# An antibody Fv against a Geodermatophilaceae DUF7662 protein

The antibody covered a patch of neighbouring helices, an adjoining loop and the N-terminus of a DUF7662 domain-containing protein from Geodermatophilaceae. All structures and outcomes here were computed, not measured.

Target sequence: MSKYDPLEQWLRDPRRGDEATLGFADVEELLGASLPASAGRHRAWWANDPTHVHARAWLHAGWVVDAVDQRSLRVRFRRAA

Starting Fv, numbered sequentially along each chain: VH: QVQLVQSGAEVKKPGESVKVSCKASGYTGTPTGIHWVRQAPGQGLEWMGWINSNFDILQYNEKFKGRVTITADKSTSTAYMELSSLRSEDTAVYYCARLLSGELYWGQGTTVTVSS VL: DIQMTQSPSSLSASVGDRVTITCKASQNVDEDLAWYQQKPGKAPKLLISSASTLQSGVPSRFSGSGSGTDFTLTISSLQPEDFATYFCQQDASSTITFGQGTKVEIK

The two are predicted to dock like this:
Amino acid sequence: MSKYDPLEQWLRDPRRGDEATLGFADVEELLGASLPASAGRHRAWWANDPTHVHARAWLHAGWVVDAVDQRSLRVRFRRAA
Amino acid sequence: QVQLVQSGAEVKKPGESVKVSCKASGYTGTPTGIHWVRQAPGQGLEWMGWINSNFDILQYNEKFKGRVTITADKSTSTAYMELSSLRSEDTAVYYCARLLSGELYWGQGTTVTVSS
Amino acid sequence: DIQMTQSPSSLSASVGDRVTITCKASQNVDEDLAWYQQKPGKAPKLLISSASTLQSGVPSRFSGSGSGTDFTLTISSLQPEDFATYFCQQDASSTITFGQGTKVEIK
Repeated sequence: MSKYDPLEQWLRDPRRGDEATLGFADVEELLGASLPASAGRHRAWWANDPTHVHARAWLHAGWVVDAVDQRSLRVRFRRAA
Repeated sequence: QVQLVQSGAEVKKPGESVKVSCKASGYTGTPTGIHWVRQAPGQGLEWMGWINSNFDILQYNEKFKGRVTITADKSTSTAYMELSSLRSEDTAVYYCARLLSGELYWGQGTTVTVSS
Repeated sequence: DIQMTQSPSSLSASVGDRVTITCKASQNVDEDLAWYQQKPGKAPKLLISSASTLQSGVPSRFSGSGSGTDFTLTISSLQPEDFATYFCQQDASSTITFGQGTKVEIK
């Protein structure tokens, strides 16, 4: 059980389309918690690496991160093919 | 400027229920991301759960085992926490708190006293 | 649930002292730890997020360090307004938990 469970739950909603772009502030609102400093500083934090607890949330939901922009503080999720 | 204004103090008897409100003021959006935390006299903080109606998220601390119900009314920018089957150990100050743009805002607290 | 244990439960100190409060998690919480200050009759105030990130408007005499299971809040030179109770909080799991608090009193 992880702080990232709300993101997994949100992405699993079948009403969601194939792409979702969220600001980091929207992600924090979705989680009810702050993102770690690494999310803003290190692009690798957003990698689709199943050894990371946060990445498992979107990967287990059937999604991947396909873009991140740390200057504009946005992340794009896409359903995995 | 975000302010969270909670309903007034309550005195209850064991077995009754209490419903505490938390209204966001000075803010144009819906009160989403509202956490509920309580603090018994002389004790630490205890997280009860949270709601985010924009993302359809609702999570509870299992300790309260169906005694707590958290809801929100978007039309009034108000969140609610209802605690049922009250016991004397539920005597506490109940706080709502909101995370907004990386900052955490707290309501003023609502004192609930449960006495027989 | 992840248990958070603070040390000490209380301490007495003089203005100007360096104060150190520790917090130990029962399991790894990475850097998902916050520190709060609470004065009597008031809501808690967030001081430090993500173990070491100082919140806006919080004096630089406050600092946080640690990761994993062991964390420290330091007040480098205690001021009269710093007499309060301090709590750590983890949000690494879906159930948020707090330390029991450390009361800092004037000597």

Initially, CDR-H2 lay across target Pro6, Gln9, Trp10 and Leu30. Heavy-chain Thr32 and Arg98 engaged target Glu29, while light-chain Asp32 and Asp91 paired with target Lys3.

## The target loop and the neighbouring helices

The first mutant combined heavy-chain Leu58 to Ile with Leu104 to Asp, and predicted binding was essentially unchanged. Neither position held a steady target contact before or after. CDR-H3 picked up contacts with target Gly32 and Ser34 to no evident benefit, so the starting Fv remained the working design.

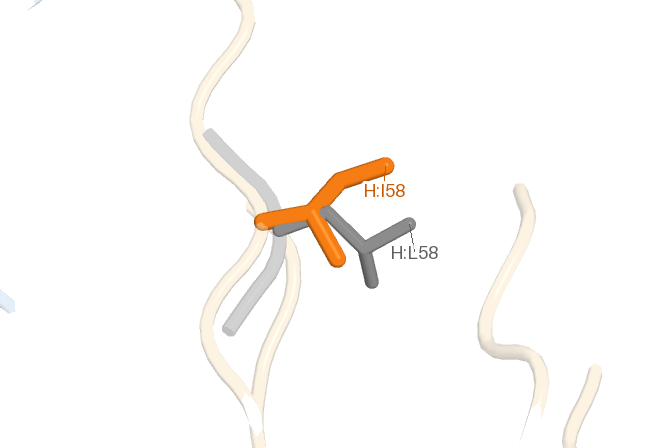
Heavy-chain Leu58 to Ile, with the old side chain gray and the new one orange; target residues, blue in close-ups, are too distant to appear here. In every panel, a dashed line is a polar contact in that particular model; the text follows the consensus of the predictions, so the two can differ.

Heavy-chain Ile57 to Tyr with Leu99 to His was predicted to strengthen binding, and both replacements were kept. Tyr57 stayed against target Pro6 and Gln9, exchanging Leu30 for Asp5. Where Leu99 had rested on target Glu28 and Ala33, His99 lay along Gly32 to Ser34, hydrogen bonding to the serine's backbone and side chain. A polar ring plausibly suited this loop, though either replacement could have supplied the gain.

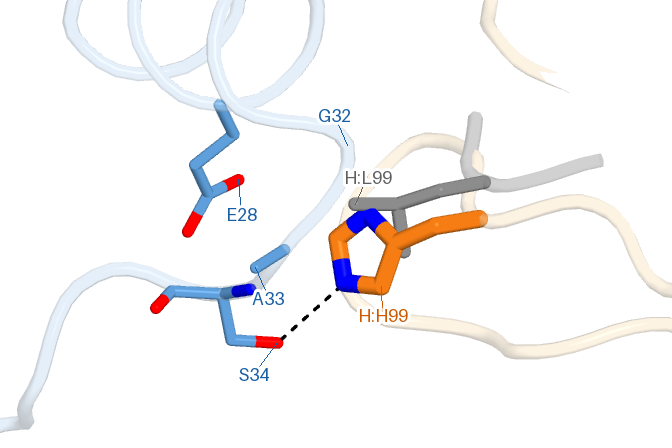
Heavy-chain Leu99 to His beside target Glu28, Gly32, Ala33 and Ser34.

Light-chain Asp32 to Ile was predicted to weaken binding sharply and was dropped. The salt bridge to target Lys3 gave way to packing against Ser34 and Pro36. That packing, even with a new hydrogen bond from heavy-chain Gly102 to target Ser34, apparently could not replace the charge pair.

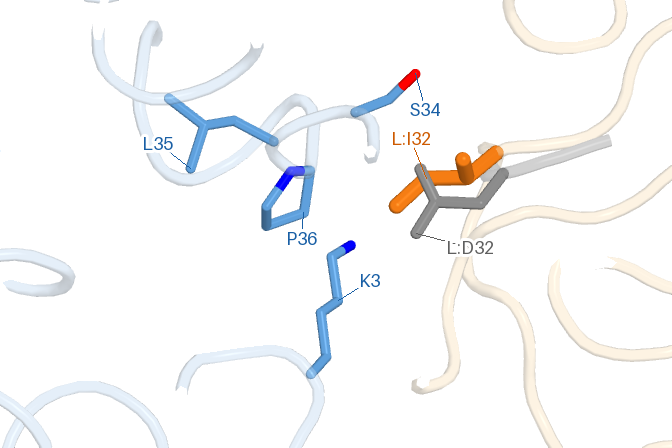
Light-chain Asp32 to Ile near target Lys3, Ser34 and Pro36, with the old binder laid onto the new pose.

Heavy-chain Phe55 to Ile strengthened predicted binding and entered the working design. The phenylalanine had touched target Trp10 and Leu30; isoleucine met Pro6 and Trp10, and its backbone hydrogen bonded to Gln9. Heavy-chain Asn52 gained a bond to the target Leu30 backbone and heavy-chain Gln59 reached Met1, while Tyr57 lost its packing on target Gln9. The smaller, branched side chain probably let CDR-H2 settle more comfortably against the helices.

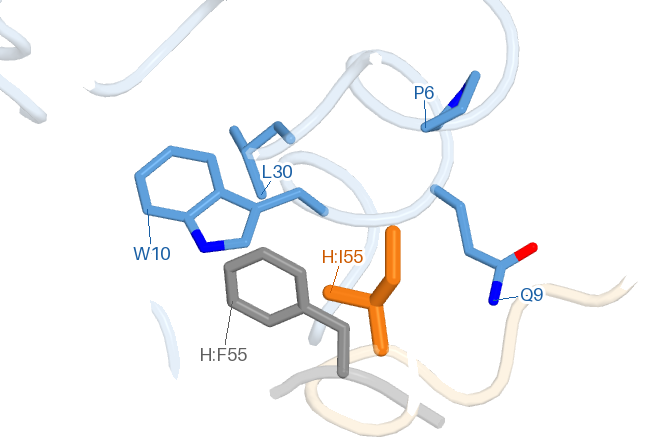
Heavy-chain Phe55 to Ile among target Pro6, Gln9, Trp10 and Leu30.

## Around target Pro6 and Glu29

Heavy-chain Asp56 to Asn with Tyr57 to Ser was predicted to weaken binding greatly and was set aside. Position 56 only grazed target Gln9 in either form. Serine, however, scarcely reached the helix where tyrosine had covered target Asp5 and Pro6, making the lost ring the likelier cause.

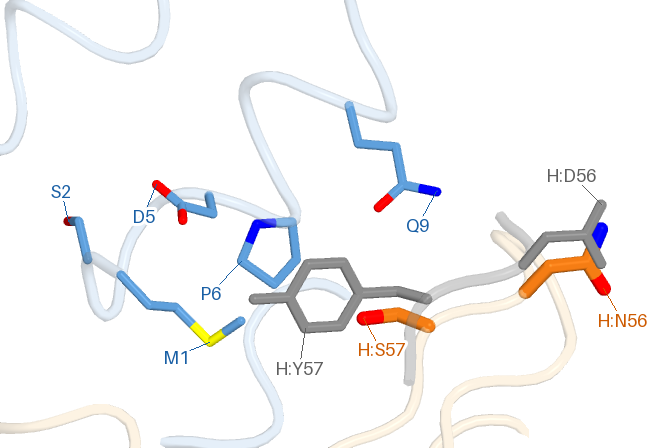
Heavy-chain Tyr57 to Ser and Asp56 to Asn near target Asp5, Pro6 and Gln9.

Heavy-chain Thr32 to Ile with light-chain Ser93 to Asp left predicted binding about level, and the pair was not adopted. Isoleucine traded a hydrogen bond to target Glu29 for packing on the same residue. The aspartate, like the serine, merely brushed target Lys3 and formed no salt bridge.

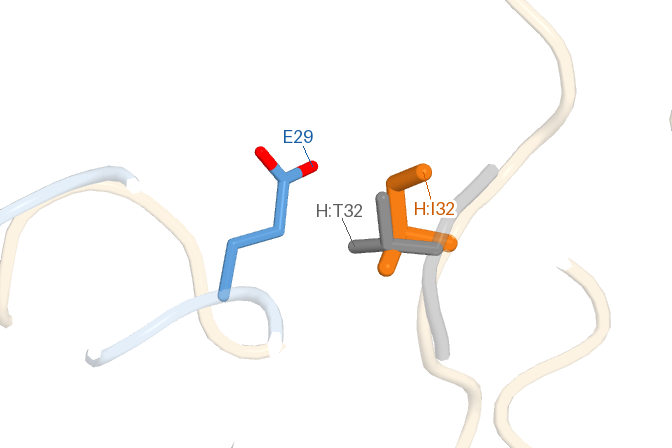
Heavy-chain Thr32 to Ile beside target Glu29.

Heavy-chain Tyr57 to Val with light-chain Ser94 to Leu was predicted to weaken binding severely and was discarded. The original residues had covered target Asp5 and Pro6, and Met1 and Ser2, respectively. The mutant could not be placed reliably on the target, so its contacts offered no explanation.

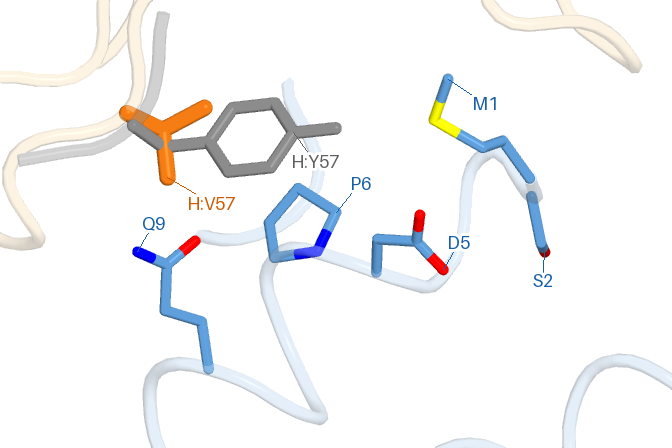
Heavy-chain Tyr57 to Val with target Met1, Ser2, Asp5, Pro6 and Gln9.

Changing heavy-chain Trp50 to Tyr and Tyr57 to Asn also weakened predicted binding greatly, and neither was kept. Trp50 had spanned target Pro6, Leu31 and Gly32, sharing Pro6 with Tyr57. Shrinking both aromatics may have removed too much packing surface, but the modelled complex was too uncertain to tell.

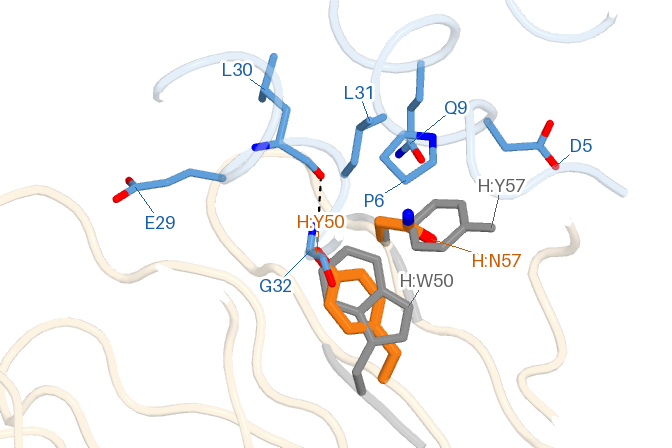
Heavy-chain Trp50 to Tyr and Tyr57 to Asn with target Asp5, Pro6, Leu31 and Gly32.

## The target's first helix, Ser34 and Arg41

Heavy-chain Tyr57 to Met with His99 to Leu was predicted to weaken binding markedly, leaving the working design unchanged. Methionine still covered target Asp5 and Pro6 and added Gln9. Leucine preserved the packing on target Glu28, Gly32 and Ala33 but could not reproduce the hydrogen bonds to Ser34, a plausible cost. Losses elsewhere included the salt bridge from light-chain Glu31 to target Arg41.

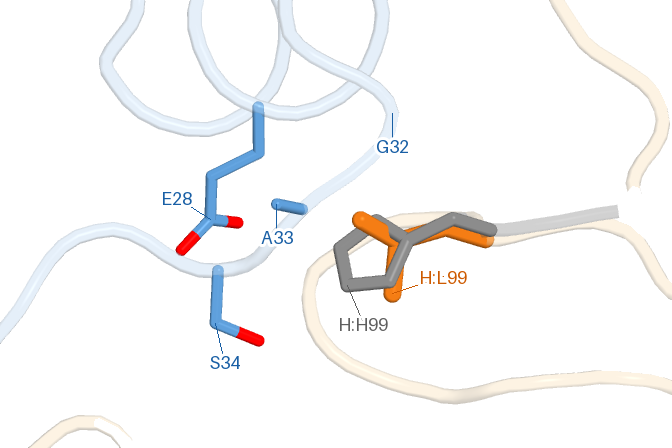
Heavy-chain His99 to Leu beside target Glu28, Gly32, Ala33 and Ser34.

Pairing heavy-chain Tyr57 to Met with light-chain Glu31 to Asp gave much weaker predicted binding, and this mutant was dropped too. Methionine made the same contacts as before. The shorter aspartate lay against target Pro36 instead of pairing with Arg41, and light-chain Asp32 lost its own Pro36 contact. Both methionine mutants lacked the tyrosine ring and the Arg41 bridge, so those effects could not be separated.

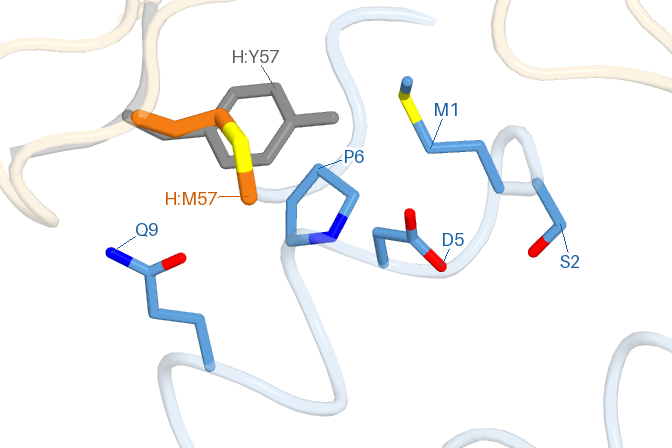
Heavy-chain Tyr57 to Met near target Asp5, Pro6 and Gln9.

## Target Glu29 and Leu30

Heavy-chain Asn52 to Leu with Asp56 to Ser was predicted to weaken binding substantially and was rejected. Leucine touched target Leu30 but gave up asparagine's hydrogen bond to its backbone, while position 56 stayed marginal. The light chain also lost contacts with target Ser34, Pro36 and Arg41, suggesting that the CDR-H2 changes altered how the whole Fv sat.

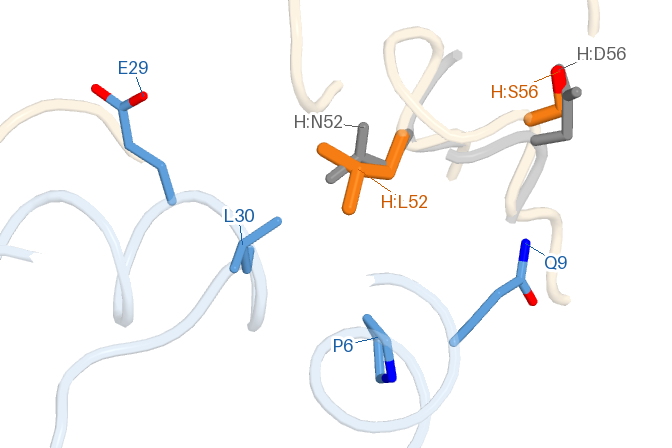
Heavy-chain Asn52 to Leu and Asp56 to Ser with target Pro6, Gln9, Glu29 and Leu30.

Heavy-chain Thr32 to Ile with Asn54 to Leu was predicted to strengthen binding, and both were carried forward. Ile32 again swapped a hydrogen bond for packing on target Glu29. Asn54 had lacked a steady partner, whereas leucine lightly touched target Trp10 and Leu30, and neighbouring Ile55 gained packing on target Gln9. Since Ile32 had appeared in a neutral mutant, Leu54 may have helped by extending the hydrophobic patch, though it was never tested alone.

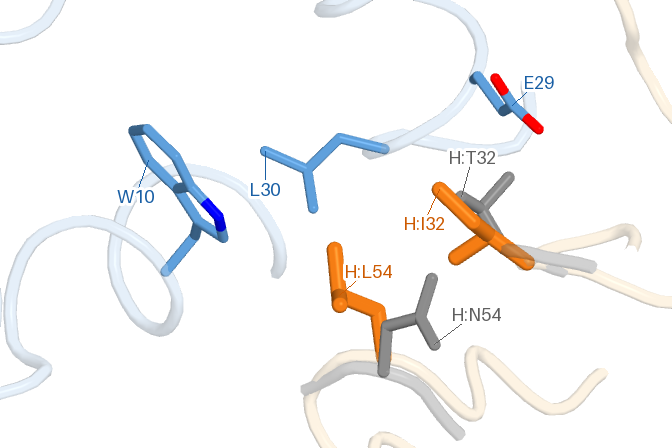
Heavy-chain Thr32 to Ile and Asn54 to Leu near target Trp10, Glu29 and Leu30.

## The target's N-terminus and the Gly32 to Pro36 loop

Light-chain Asp32 to Glu with Ser94 to Lys made little difference to predicted binding and was not retained. Glutamate preserved the salt bridge to target Lys3 and the contact with Pro36, while position 94 shifted from target Ser2 to Met1. Alongside the earlier isoleucine, this suggested that charge mattered more than length at light-chain position 32.

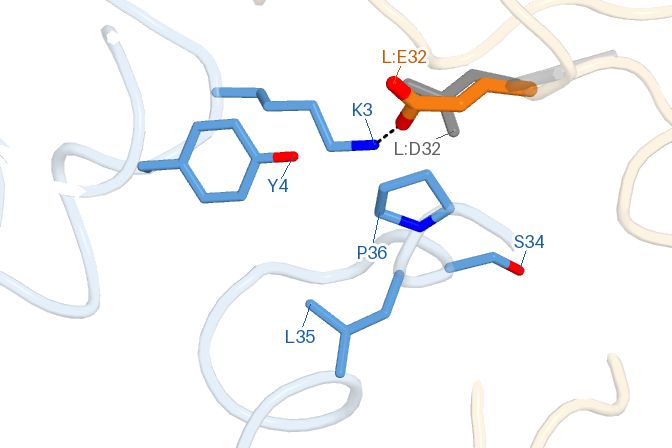
Light-chain Asp32 to Glu near target Lys3, Tyr4, Ser34 and Pro36.

With heavy-chain Arg98 to Ile and light-chain Ser50 to Asp, predicted binding weakened steeply, so the working design stood. Isoleucine abandoned the salt bridge to target Glu29 and found no steady partner. Ser50 had skimmed target Leu35 and Ala37; aspartate met Pro36 and hydrogen bonded to Ser34, while heavy-chain His99 lost its bond to that serine. The new contacts apparently did not repay those losses.

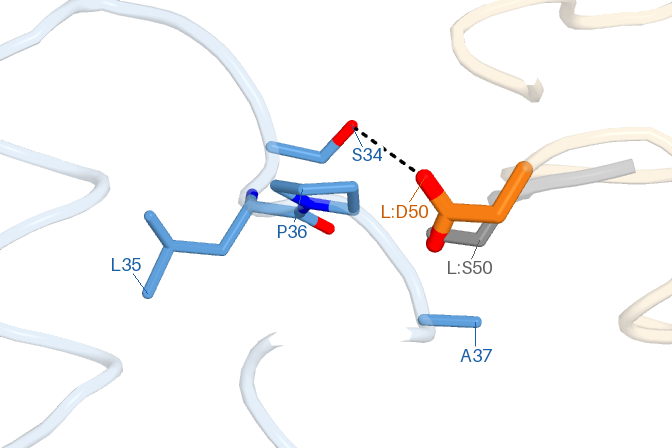
Light-chain Ser50 to Asp beside target Ser34, Leu35, Pro36 and Ala37.

Heavy-chain Tyr57 to Lys with light-chain Ser94 to Ala was predicted to weaken binding greatly and went no further. Lysine kept target Pro6 but lost Asp5 despite their opposite charges, so it seemed a poor substitute for the ring. Alanine touched target Met1 instead of Ser2, and the bridge to target Arg41 disappeared.

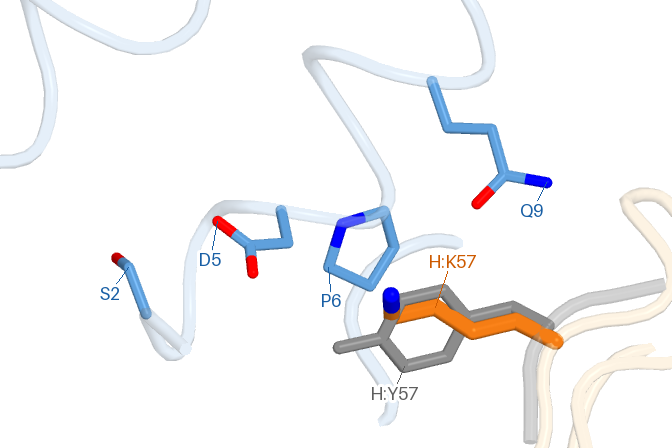
Heavy-chain Tyr57 to Lys near target Ser2, Asp5, Pro6 and Gln9.

Heavy-chain His35 to Ser with Asp56 to Tyr weakened predicted binding considerably and was discarded. Serine lost histidine's hydrogen bond to the target Gly32 backbone, presumably for lack of reach, while position 56 still only grazed target Gln9. Heavy-chain His99 bonded to Gly32 instead but relinquished target Glu28 and its Ser34 bond, and heavy-chain Ile55 left Leu30. The loop seemed better served by two histidines than by one.

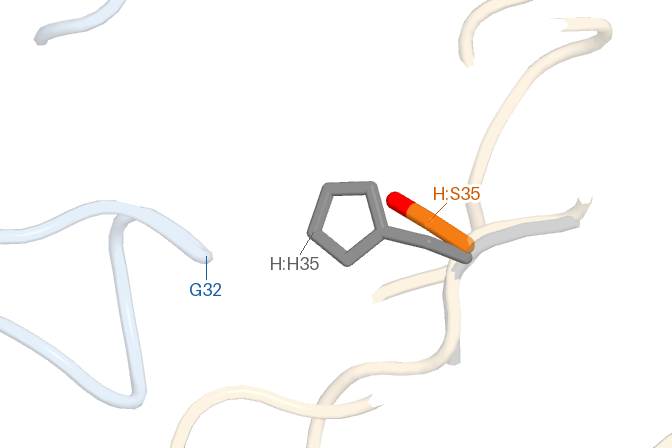
Heavy-chain His35 to Ser beside target Gly32.

## The whole interface

The best design carried heavy-chain Thr32 to Ile, Asn54 to Leu, Phe55 to Ile, Ile57 to Tyr and Leu99 to His, with the light chain unchanged. Together these were predicted to strengthen binding greatly over the start, and the interface was modelled with confidence.

Final Fv: VH: QVQLVQSGAEVKKPGESVKVSCKASGYTGTPIGIHWVRQAPGQGLEWMGWINSLIDYLQYNEKFKGRVTITADKSTSTAYMELSSLRSEDTAVYYCARHLSGELYWGQGTTVTVSS VL: DIQMTQSPSSLSASVGDRVTITCKASQNVDEDLAWYQQKPGKAPKLLISSASTLQSGVPSRFSGSGSGTDFTLTISSLQPEDFATYFCQQDASSTITFGQGTKVEIK

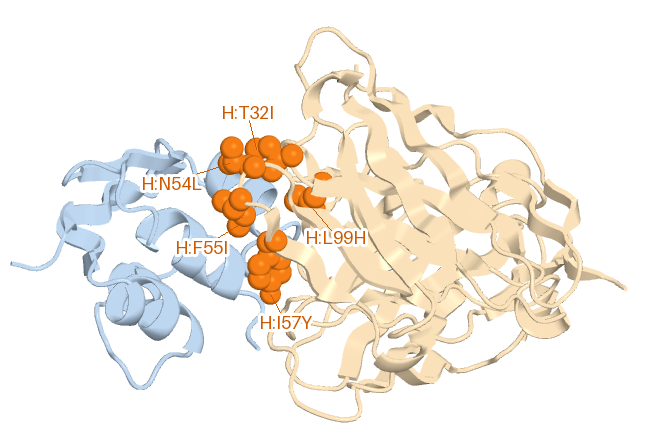
The final complex, with the target pale blue, the binder pale orange and side chains that differ from the start as orange spheres.

Over the target's helices, the predictions favored a hydrophobic heavy-chain surface: Trp50 and Tyr57 around target Pro6, isoleucine rather than phenylalanine at 55, and possibly leucine at 54. Every mutant that removed Tyr57 fared far worse, although each carried a second replacement. Along target Leu30 to Ser34, they favored hydrogen bonding from heavy-chain Asn52, His35 and His99.

They also favored complementary charges: heavy-chain Arg98 for target Glu29, light-chain Glu31 for target Arg41, and either acid at light-chain 32 for target Lys3, which the untested light-chain Asp91 also engaged. Only the light-chain 32 bridge was probed in isolation. The changes to avoid, by these predictions, were shrinking the aromatics around target Pro6 and giving up these salt bridges or hydrogen bonds for packing alone, an exchange that was tolerated at heavy-chain 32.